The site examined here asks a binder to solve several chemical problems at once. It lies on a helix-turn-helix transcriptional regulator, where helices and the loops between them bring acidic, basic, aromatic and greasy side chains close together, and where the loops also expose backbone polar groups. A binder must pair charges, cover nonpolar surface and satisfy those backbone groups without crowding any of them. The binder is a nanobody, a single antibody domain that reaches its target mainly through three loops, CDR1, CDR2 and CDR3. Every structure and every outcome described below was computed, and none was measured.

The target sequence: MKNPIPERLKQARKKAKLSQKSLGESIGMDASSASPRMNQYEKGKHAPDVQTLKLIADELGVPLNYFFCEDESSAELACMIYEMTESERRNLLQH

The starting nanobody: QVQLVQSGGGLVQAGGSLRLSCAASVRTFSDYYMGWYRQAPGKQRELVADILDPDIIYYADSGKGRFTISRDNAKNTVYLQMNRLKPEDTAVYYCHAQNAGSPTDNAWGQGTQVTVSS

Numbering runs sequentially along each chain. In the starting model, the binder's Tyr33 in CDR1 packed on the target's Arg37, and Asp50 in CDR2 formed a salt bridge with the same arginine. Leu52, also in CDR2, lay on the target's His46. In CDR3, Gln98 hydrogen-bonded to Arg37 and to the backbone of Gly28, the backbone of Gly101 bonded to Asp49 and Thr52, and Pro103 covered Ile27, Met29 and Thr52. From the framework, Arg45 formed a salt bridge with the target's Asp30.

Trial 1 paired Ile56Ser in CDR2 with Gly101Ile in CDR3. Honestly, the Ile56Ser + Gly101Ile mutant looked like a step backward in the predictions, so the starting design stayed in place. Residue 56 made only slight contact with the target before and after. Ile101 kept the backbone hydrogen bonds to Asp49 and Thr52 and added packing on Asp49. A greasy side chain against an acid is a poor match, which may have contributed.

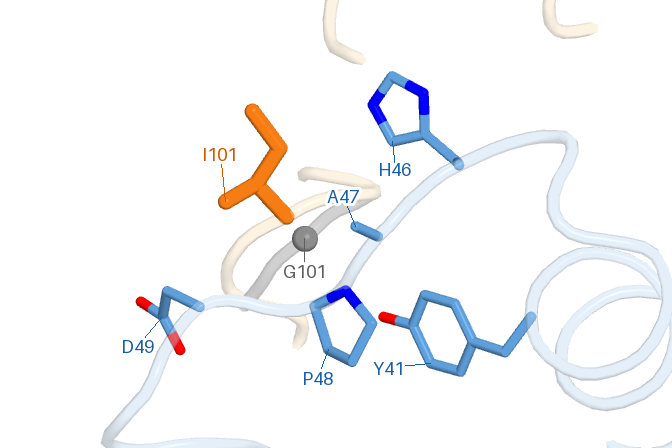
Gly101Ile in close-up, with the old side chain in gray, the new one in orange, and the target's Tyr41, His46, Ala47, Pro48 and Asp49 in blue. The close-ups each come from a single predicted structure, whose polar contacts are dashed; only those that persist from model to model count as bonds in the text.

Trial 2 joined Tyr33Asp in CDR1 to Pro103Asn in CDR3. After Tyr33Asp + Pro103Asn, the binder was predicted to show a large loss in affinity relative to the best design so far, and the pair was dropped. The model gave no dependable placement for either new residue. An acid might seem a natural partner for the target's Arg37, but aspartate also gives up the broad ring of tyrosine, and that lost surface is one possible reason.

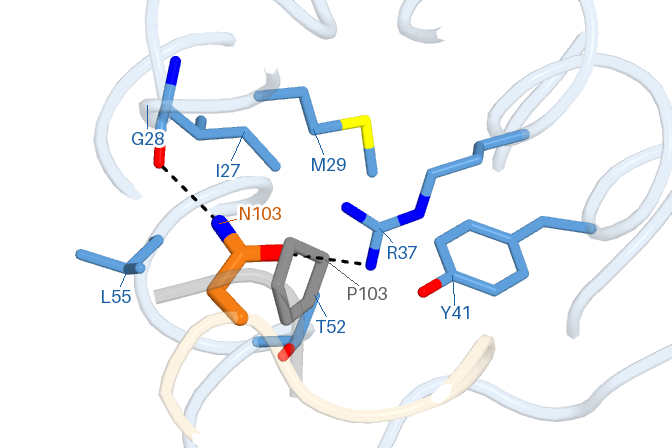
Pro103Asn in close-up, with the target's Ile27, Gly28, Met29, Arg37, Tyr41, Thr52 and Leu55.

Trial 3 changed the same two positions, this time with Tyr33Asn + Pro103His. Binding to the target was assessed for this variant too, and it was predicted to bind far less strongly than the best design so far, which remained the starting design. Again the modelled pose could not be trusted at either residue. Both replacements put polar groups where a ring and a compact nonpolar residue had packed, a plausible cause, though the two effects cannot be separated.

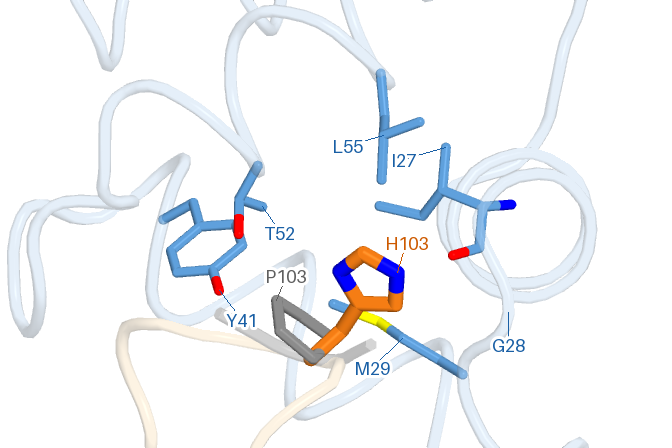
Pro103His in close-up, with the target's Ile27, Gly28, Met29, Tyr41, Thr52 and Leu55.

Trial 4 combined Leu52Thr in CDR2 with Pro103Ser in CDR3. Honestly, the Leu52Thr + Pro103Ser mutant looked like a step backward in the predictions, and it was not kept. Thr52 still packed on the target's His46. Ser103 gained a hydrogen bond to the backbone of Ile27 but no longer covered Met29 or Thr52. The whole pose shifted, and the binder's Arg45 lost its salt bridge with Asp30. The smaller, more polar side chains probably covered the nonpolar surface less well.

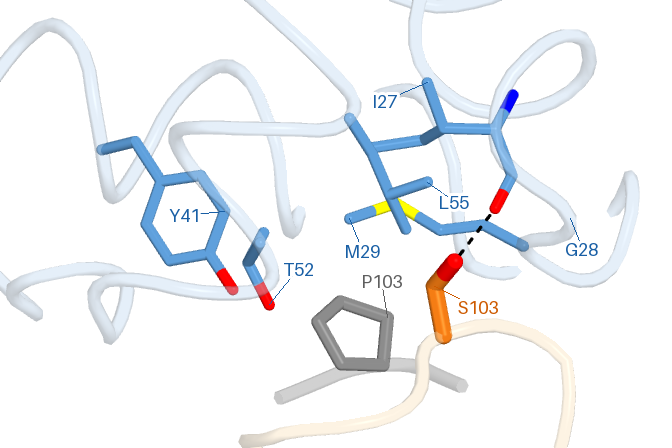
Pro103Ser in close-up, with the target's Ile27, Gly28, Met29, Tyr41, Thr52 and Leu55.

Trial 5 brought together Ile56Gln in CDR2 and Gly101His in CDR3. After Ile56Gln + Gly101His, the binder was predicted to show a gain in affinity over the best design so far, and both replacements were carried forward. Gln56 hydrogen-bonded to the target's His46, which Ile56 could not do through its side chain. His101 kept the backbone bonds to Asp49 and Thr52, and its side chain added one to the backbone of Ala47. These new polar contacts may explain the gain, but the trial does not divide the credit.

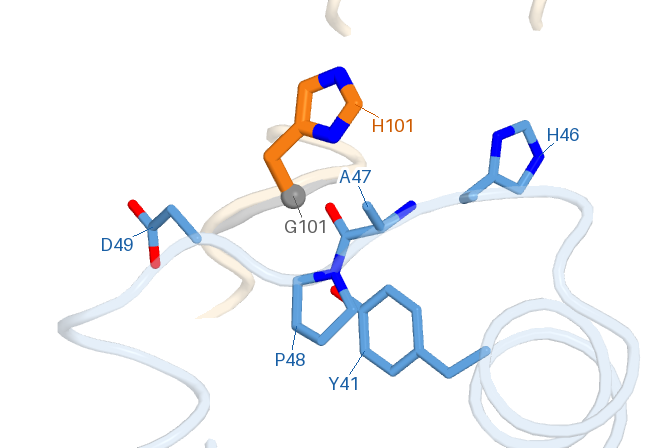
Gly101His in close-up, with the target's Tyr41, His46, Ala47, Pro48 and Asp49.

Trial 6 tested Gln56Ser in CDR2 with Thr104Ser in CDR3. Binding was again the property assessed, and the Gln56Ser + Thr104Ser variant was predicted to bind less strongly than the best design so far, so Gln56 and Thr104 stayed. Ser56 lost the hydrogen bond to His46 and only grazed Gln40 and Lys45. Residue 104 sat at the edge of the interface either way. The shorter reach of serine at position 56 is the likelier reason.

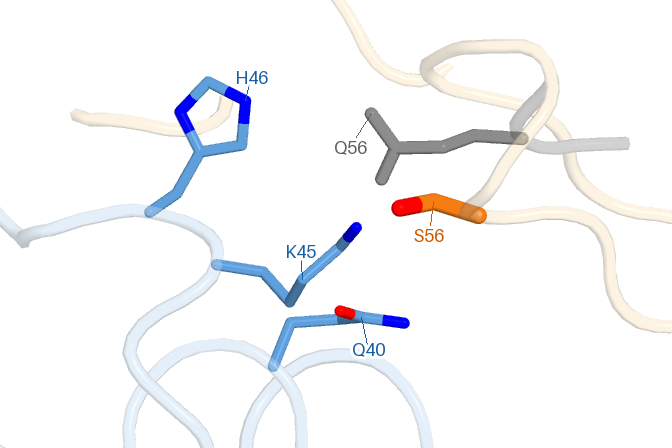
Gln56Ser in close-up, with the target's Gln40, Lys45 and His46.

Trial 7 placed two tyrosines in CDR3, His101Tyr + Pro103Tyr. Honestly, this double mutant looked like a large step backward in the predictions, and it was set aside. Neither tyrosine could be placed with confidence, so the lost contacts cannot be traced one by one. Two bulky rings so close together may have crowded the loop.

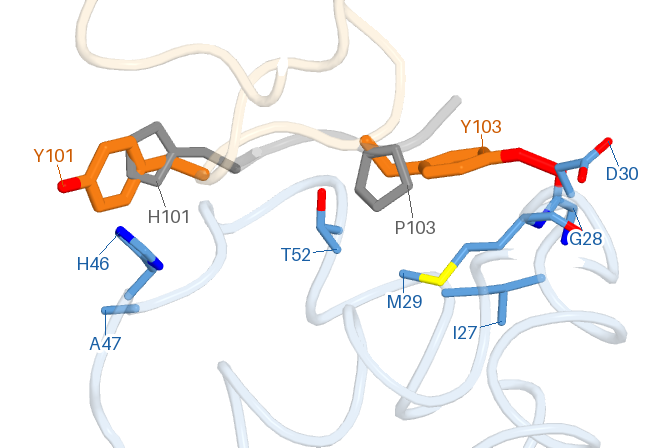
His101Tyr and Pro103Tyr in close-up, with the target's Ile27, Gly28, Met29, Asp30, His46, Ala47 and Thr52.

Trial 8 combined Leu52His in CDR2 with His101Phe in CDR3. After Leu52His + His101Phe, the binder was predicted to show a loss in affinity relative to the best design so far, which was left unchanged. His52 had no lasting contact with the target. Phe101 packed on Asp49, but the hydrogen bonds from residue 101 to Ala47, Asp49 and Thr52 were gone. The pose moved, and the binder's Arg45 and Gln98 lost their polar contacts as well. Phenylalanine's side chain cannot hydrogen-bond, which may be part of the cause.

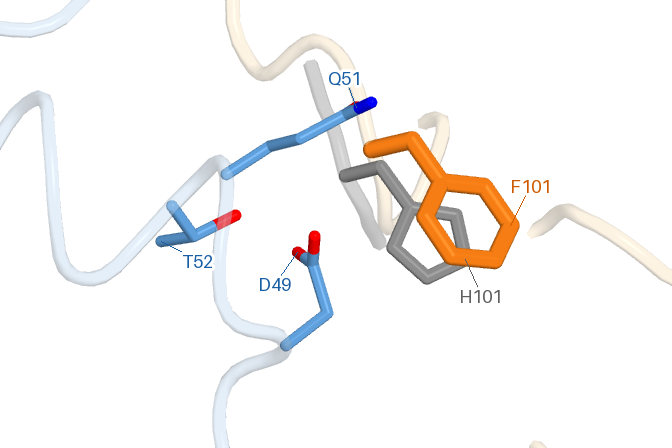
His101Phe in close-up, the old binder laid onto the new pose, with the target's Asp49, Gln51 and Thr52.

Trial 9 introduced Tyr33Trp in CDR1 and Leu52Phe in CDR2. Binding to the target was assessed, and the Tyr33Trp + Leu52Phe variant was predicted to bind more strongly than the best design so far, so it became the new reference. Tyr33 had packed on Arg37 and hydrogen-bonded to His46. Trp33 packed on Met29, Arg37, Gln40, Tyr41 and His46, and hydrogen-bonded to Gln40. Phe52 stayed on His46. The larger aromatic surface at position 33 is a reasonable explanation, although Phe52 may have helped.

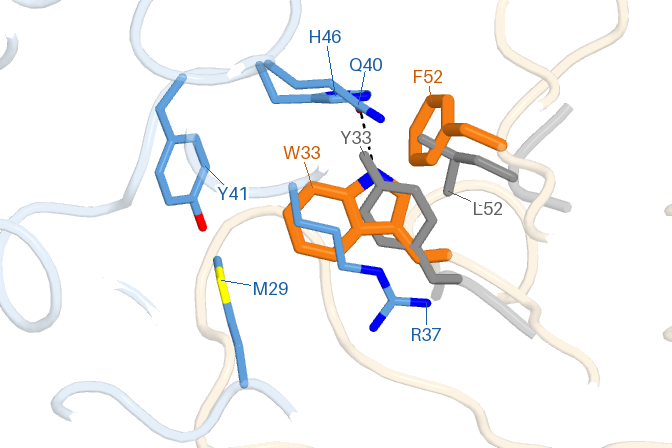
Tyr33Trp and Leu52Phe in close-up, with the target's Met29, Arg37, Gln40, Tyr41 and His46.

Trial 10 paired Asp50Glu in CDR2 with Gln98Tyr in CDR3. Honestly, the Asp50Glu + Gln98Tyr mutant looked like a large step backward in the predictions, and neither replacement was kept. The model was unsure of both residues. Glutamate keeps the negative charge that faces Arg37, whereas tyrosine is much bulkier than the glutamine that had bonded to Gly28 and Arg37. That makes Gln98Tyr the stronger suspect, without proving it.

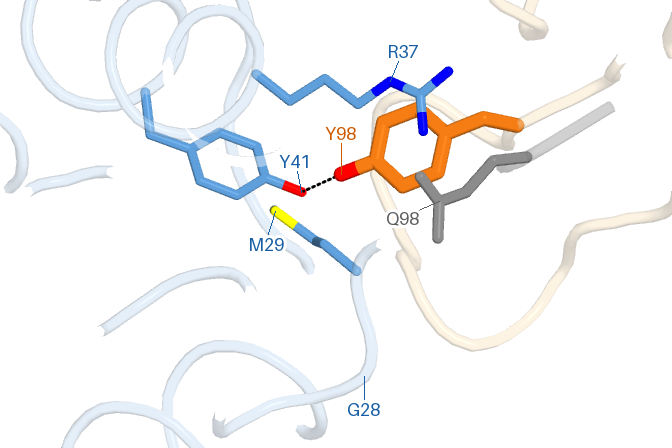
Gln98Tyr in close-up, with the target's Gly28, Met29, Arg37 and Tyr41.

Trial 11 joined Trp33Leu in CDR1 to Pro103Lys in CDR3. After Trp33Leu + Pro103Lys, the binder was predicted to show a large loss in affinity relative to the best design so far, and Trp33 and Pro103 remained. No reliable arrangement emerged for either new side chain. Leucine lacks the aromatic surface of tryptophan, and lysine brings a charge to a largely nonpolar spot. Either could have done the damage.

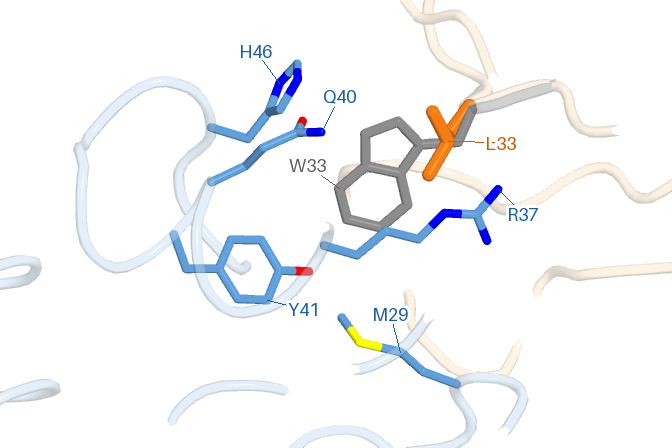
Trp33Leu in close-up, the variant laid onto the earlier design's pose, with the target's Met29, Arg37, Gln40, Tyr41 and His46.

Trial 12 combined Phe52Val in CDR2 with His101Gln in CDR3. Binding was assessed as before, and the Phe52Val + His101Gln variant was predicted to bind about as strongly as the best design so far, which was therefore retained. Val52 moved from His46 to Pro36, Arg37 and Gln40. Gln101 kept the backbone bonds to Asp49 and Thr52 but lost the side-chain bond to Ala47. New packing of the binder's Tyr58 on Pro36 may have offset the losses, which included the salt bridge from Arg45.

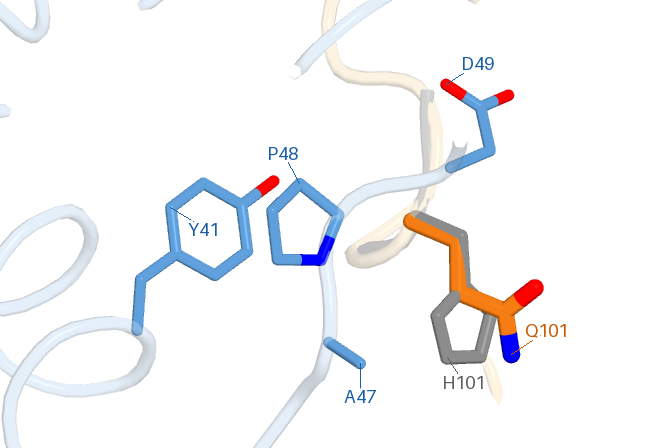
His101Gln in close-up, with the target's Tyr41, Ala47, Pro48 and Asp49.

Trial 13 made two changes in CDR2, Asp50Glu + Gln56Gly. Honestly, this mutant looked like a step backward in the predictions, and it was not adopted. Glu50 kept the salt bridge with the target's Arg37. Gly56, having no side chain, lost the packing on Lys45 and the hydrogen bond to His46, which probably accounts for at least part of the decline.

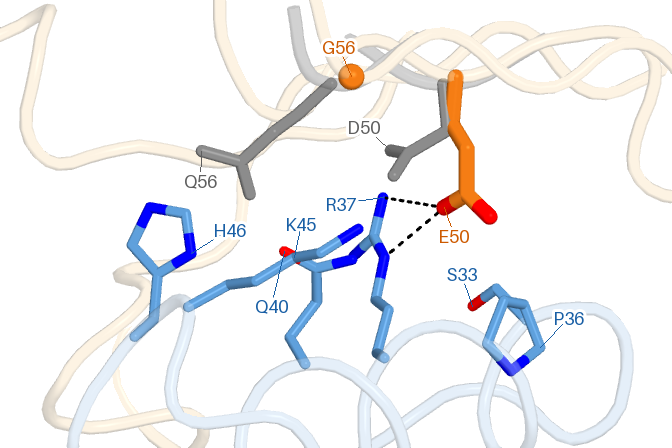
Asp50Glu and Gln56Gly in close-up, with the target's Ser33, Pro36, Arg37, Gln40, Lys45 and His46.

Trial 14 set Pro103Gly beside Asn106Phe, both in CDR3. After Pro103Gly + Asn106Phe, the binder was predicted to show a large loss in affinity relative to the best design so far, and the pair was rejected. Phe106 gained packing on Met29 and Asp30. Gly103 kept only a backbone hydrogen bond to Thr52, and Trp33 lost its packing on Met29 and Tyr41. Glycine's missing side chain may have mattered, but the phenylalanine cannot be cleared.

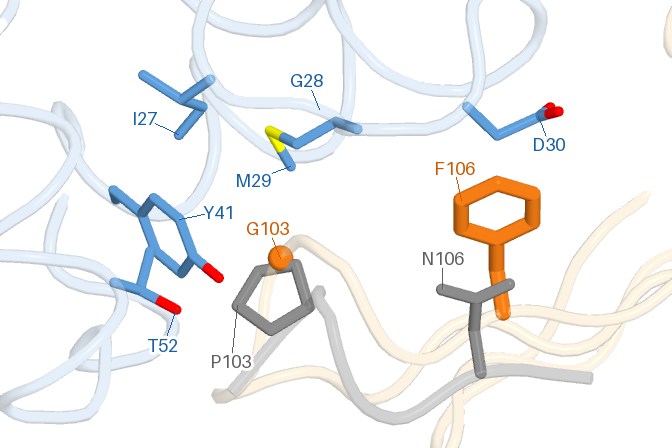
Pro103Gly and Asn106Phe in close-up, with the target's Ile27, Gly28, Met29, Asp30, Tyr41 and Thr52.

Trial 15 paired Asp50Ser in CDR2 with Pro103Val in CDR3. Binding to the target was assessed, and the Asp50Ser + Pro103Val variant was predicted to bind less strongly than the best design so far, which stood. Ser50 exchanged the salt bridge with Arg37 for a hydrogen bond to Ser32. Val103 still covered Ile27, Met29 and Thr52, yet the pose shifted and Trp33 lost its contacts with Met29 and Gln40. Losing the charge opposite Arg37 is the more likely cause.

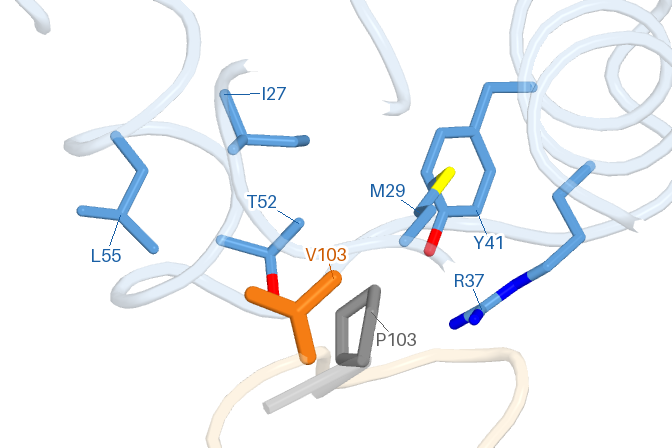
Pro103Val in close-up, with the target's Ile27, Met29, Arg37, Tyr41, Thr52 and Leu55.

Trial 16 placed Pro103Val next to Thr104Ser in CDR3. Honestly, the Pro103Val + Thr104Ser mutant looked like an improvement in the predictions, and both replacements were carried forward. Val103 packed only on Thr52, to which its backbone also hydrogen-bonded, and Ser104 merely grazed Gln51. Tyr58 gained packing on Pro36. With contacts to Ile27, Met29 and Tyr41 lost, the listed contacts do not really explain the gain.

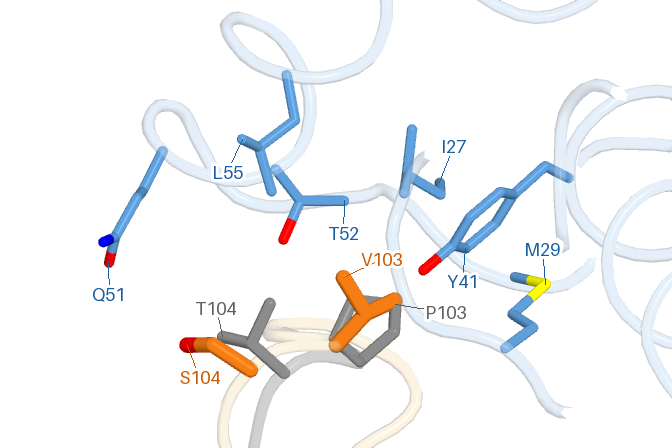
Pro103Val and Thr104Ser in close-up, with the target's Ile27, Met29, Tyr41, Gln51, Thr52 and Leu55.

Trial 17 combined Gln56Tyr in CDR2 with His101Trp in CDR3. After Gln56Tyr + His101Trp, the binder was predicted to show a loss in affinity relative to the best design so far, and neither was kept. Tyr56 packed on Pro36 and Gln40 instead of meeting Lys45 and His46. Trp101 kept its backbone bonds but lost the side-chain bond to Ala47, and Trp33 lost its bond to Gln40. Swapping polar contacts for bulk may have been a poor exchange.

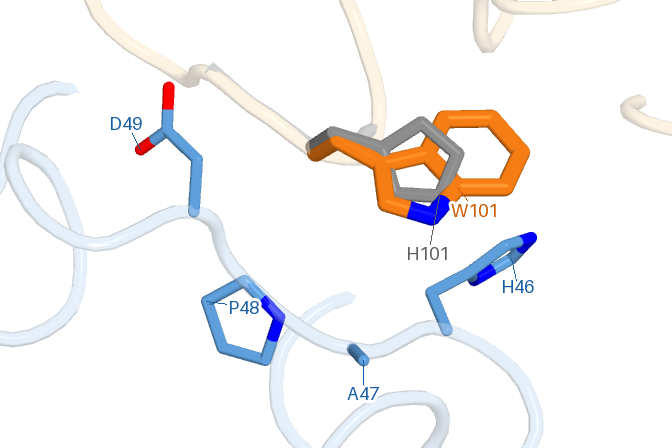
His101Trp in close-up, with the target's His46, Ala47, Pro48 and Asp49.

The best design overall was therefore the one from trial 16, predicted to bind far more strongly than the starting nanobody. It carries Tyr33Trp, Leu52Phe, Ile56Gln, Gly101His, Pro103Val and Thr104Ser.

The best design: QVQLVQSGGGLVQAGGSLRLSCAASVRTFSDYWMGWYRQAPGKQRELVADIFDPDQIYYADSGKGRFTISRDNAKNTVYLQMNRLKPEDTAVYYCHAQNAHSVSDNAWGQGTQVTVSS

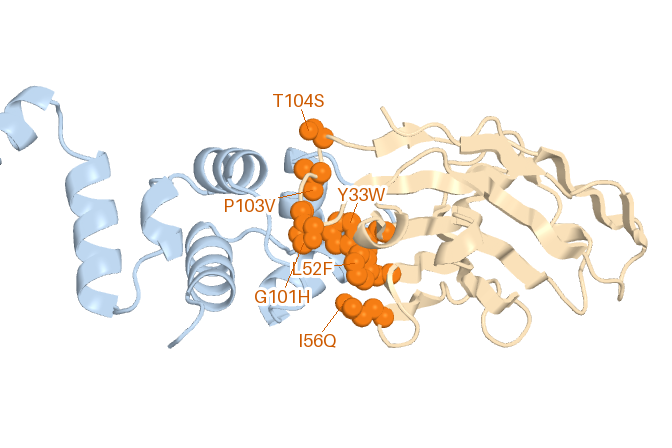
The whole complex, with the target in pale blue, the binder in pale orange, and the side chains that differ from the starting design as orange spheres.

What this target wants, as far as the predictions go, is a broad aromatic residue at binder position 33, set against Arg37, Gln40 and Tyr41. Tryptophan was favored there, while aspartate, asparagine and leucine all appeared in pairs that fared far worse. Position 50 favors an acid facing Arg37. Glutamate kept that salt bridge in one model, but neither pair containing it did well. Position 52 seems to prefer a nonpolar side chain: phenylalanine was part of a gain and valine of a tie, while threonine and histidine came with losses.

Position 56 favors glutamine, which can reach Lys45 and His46. Serine, glycine and tyrosine all accompanied losses. At position 98, glutamine bonds to Gly28 and Arg37, and the one pair that replaced it fared far worse. Position 101 favors a polar side chain of moderate size, histidine or perhaps glutamine, over isoleucine or large aromatic rings, while its backbone serves Asp49 and Thr52. Position 103 favors a compact nonpolar residue, proline or valine. Polar, charged, bulky aromatic and glycine replacements there all belonged to losing pairs. Serine at 104 was in one losing pair and one winning pair, so its own effect remains open.

Because every trial changed two residues at once, these preferences are inferences about single positions, best tested one replacement at a time.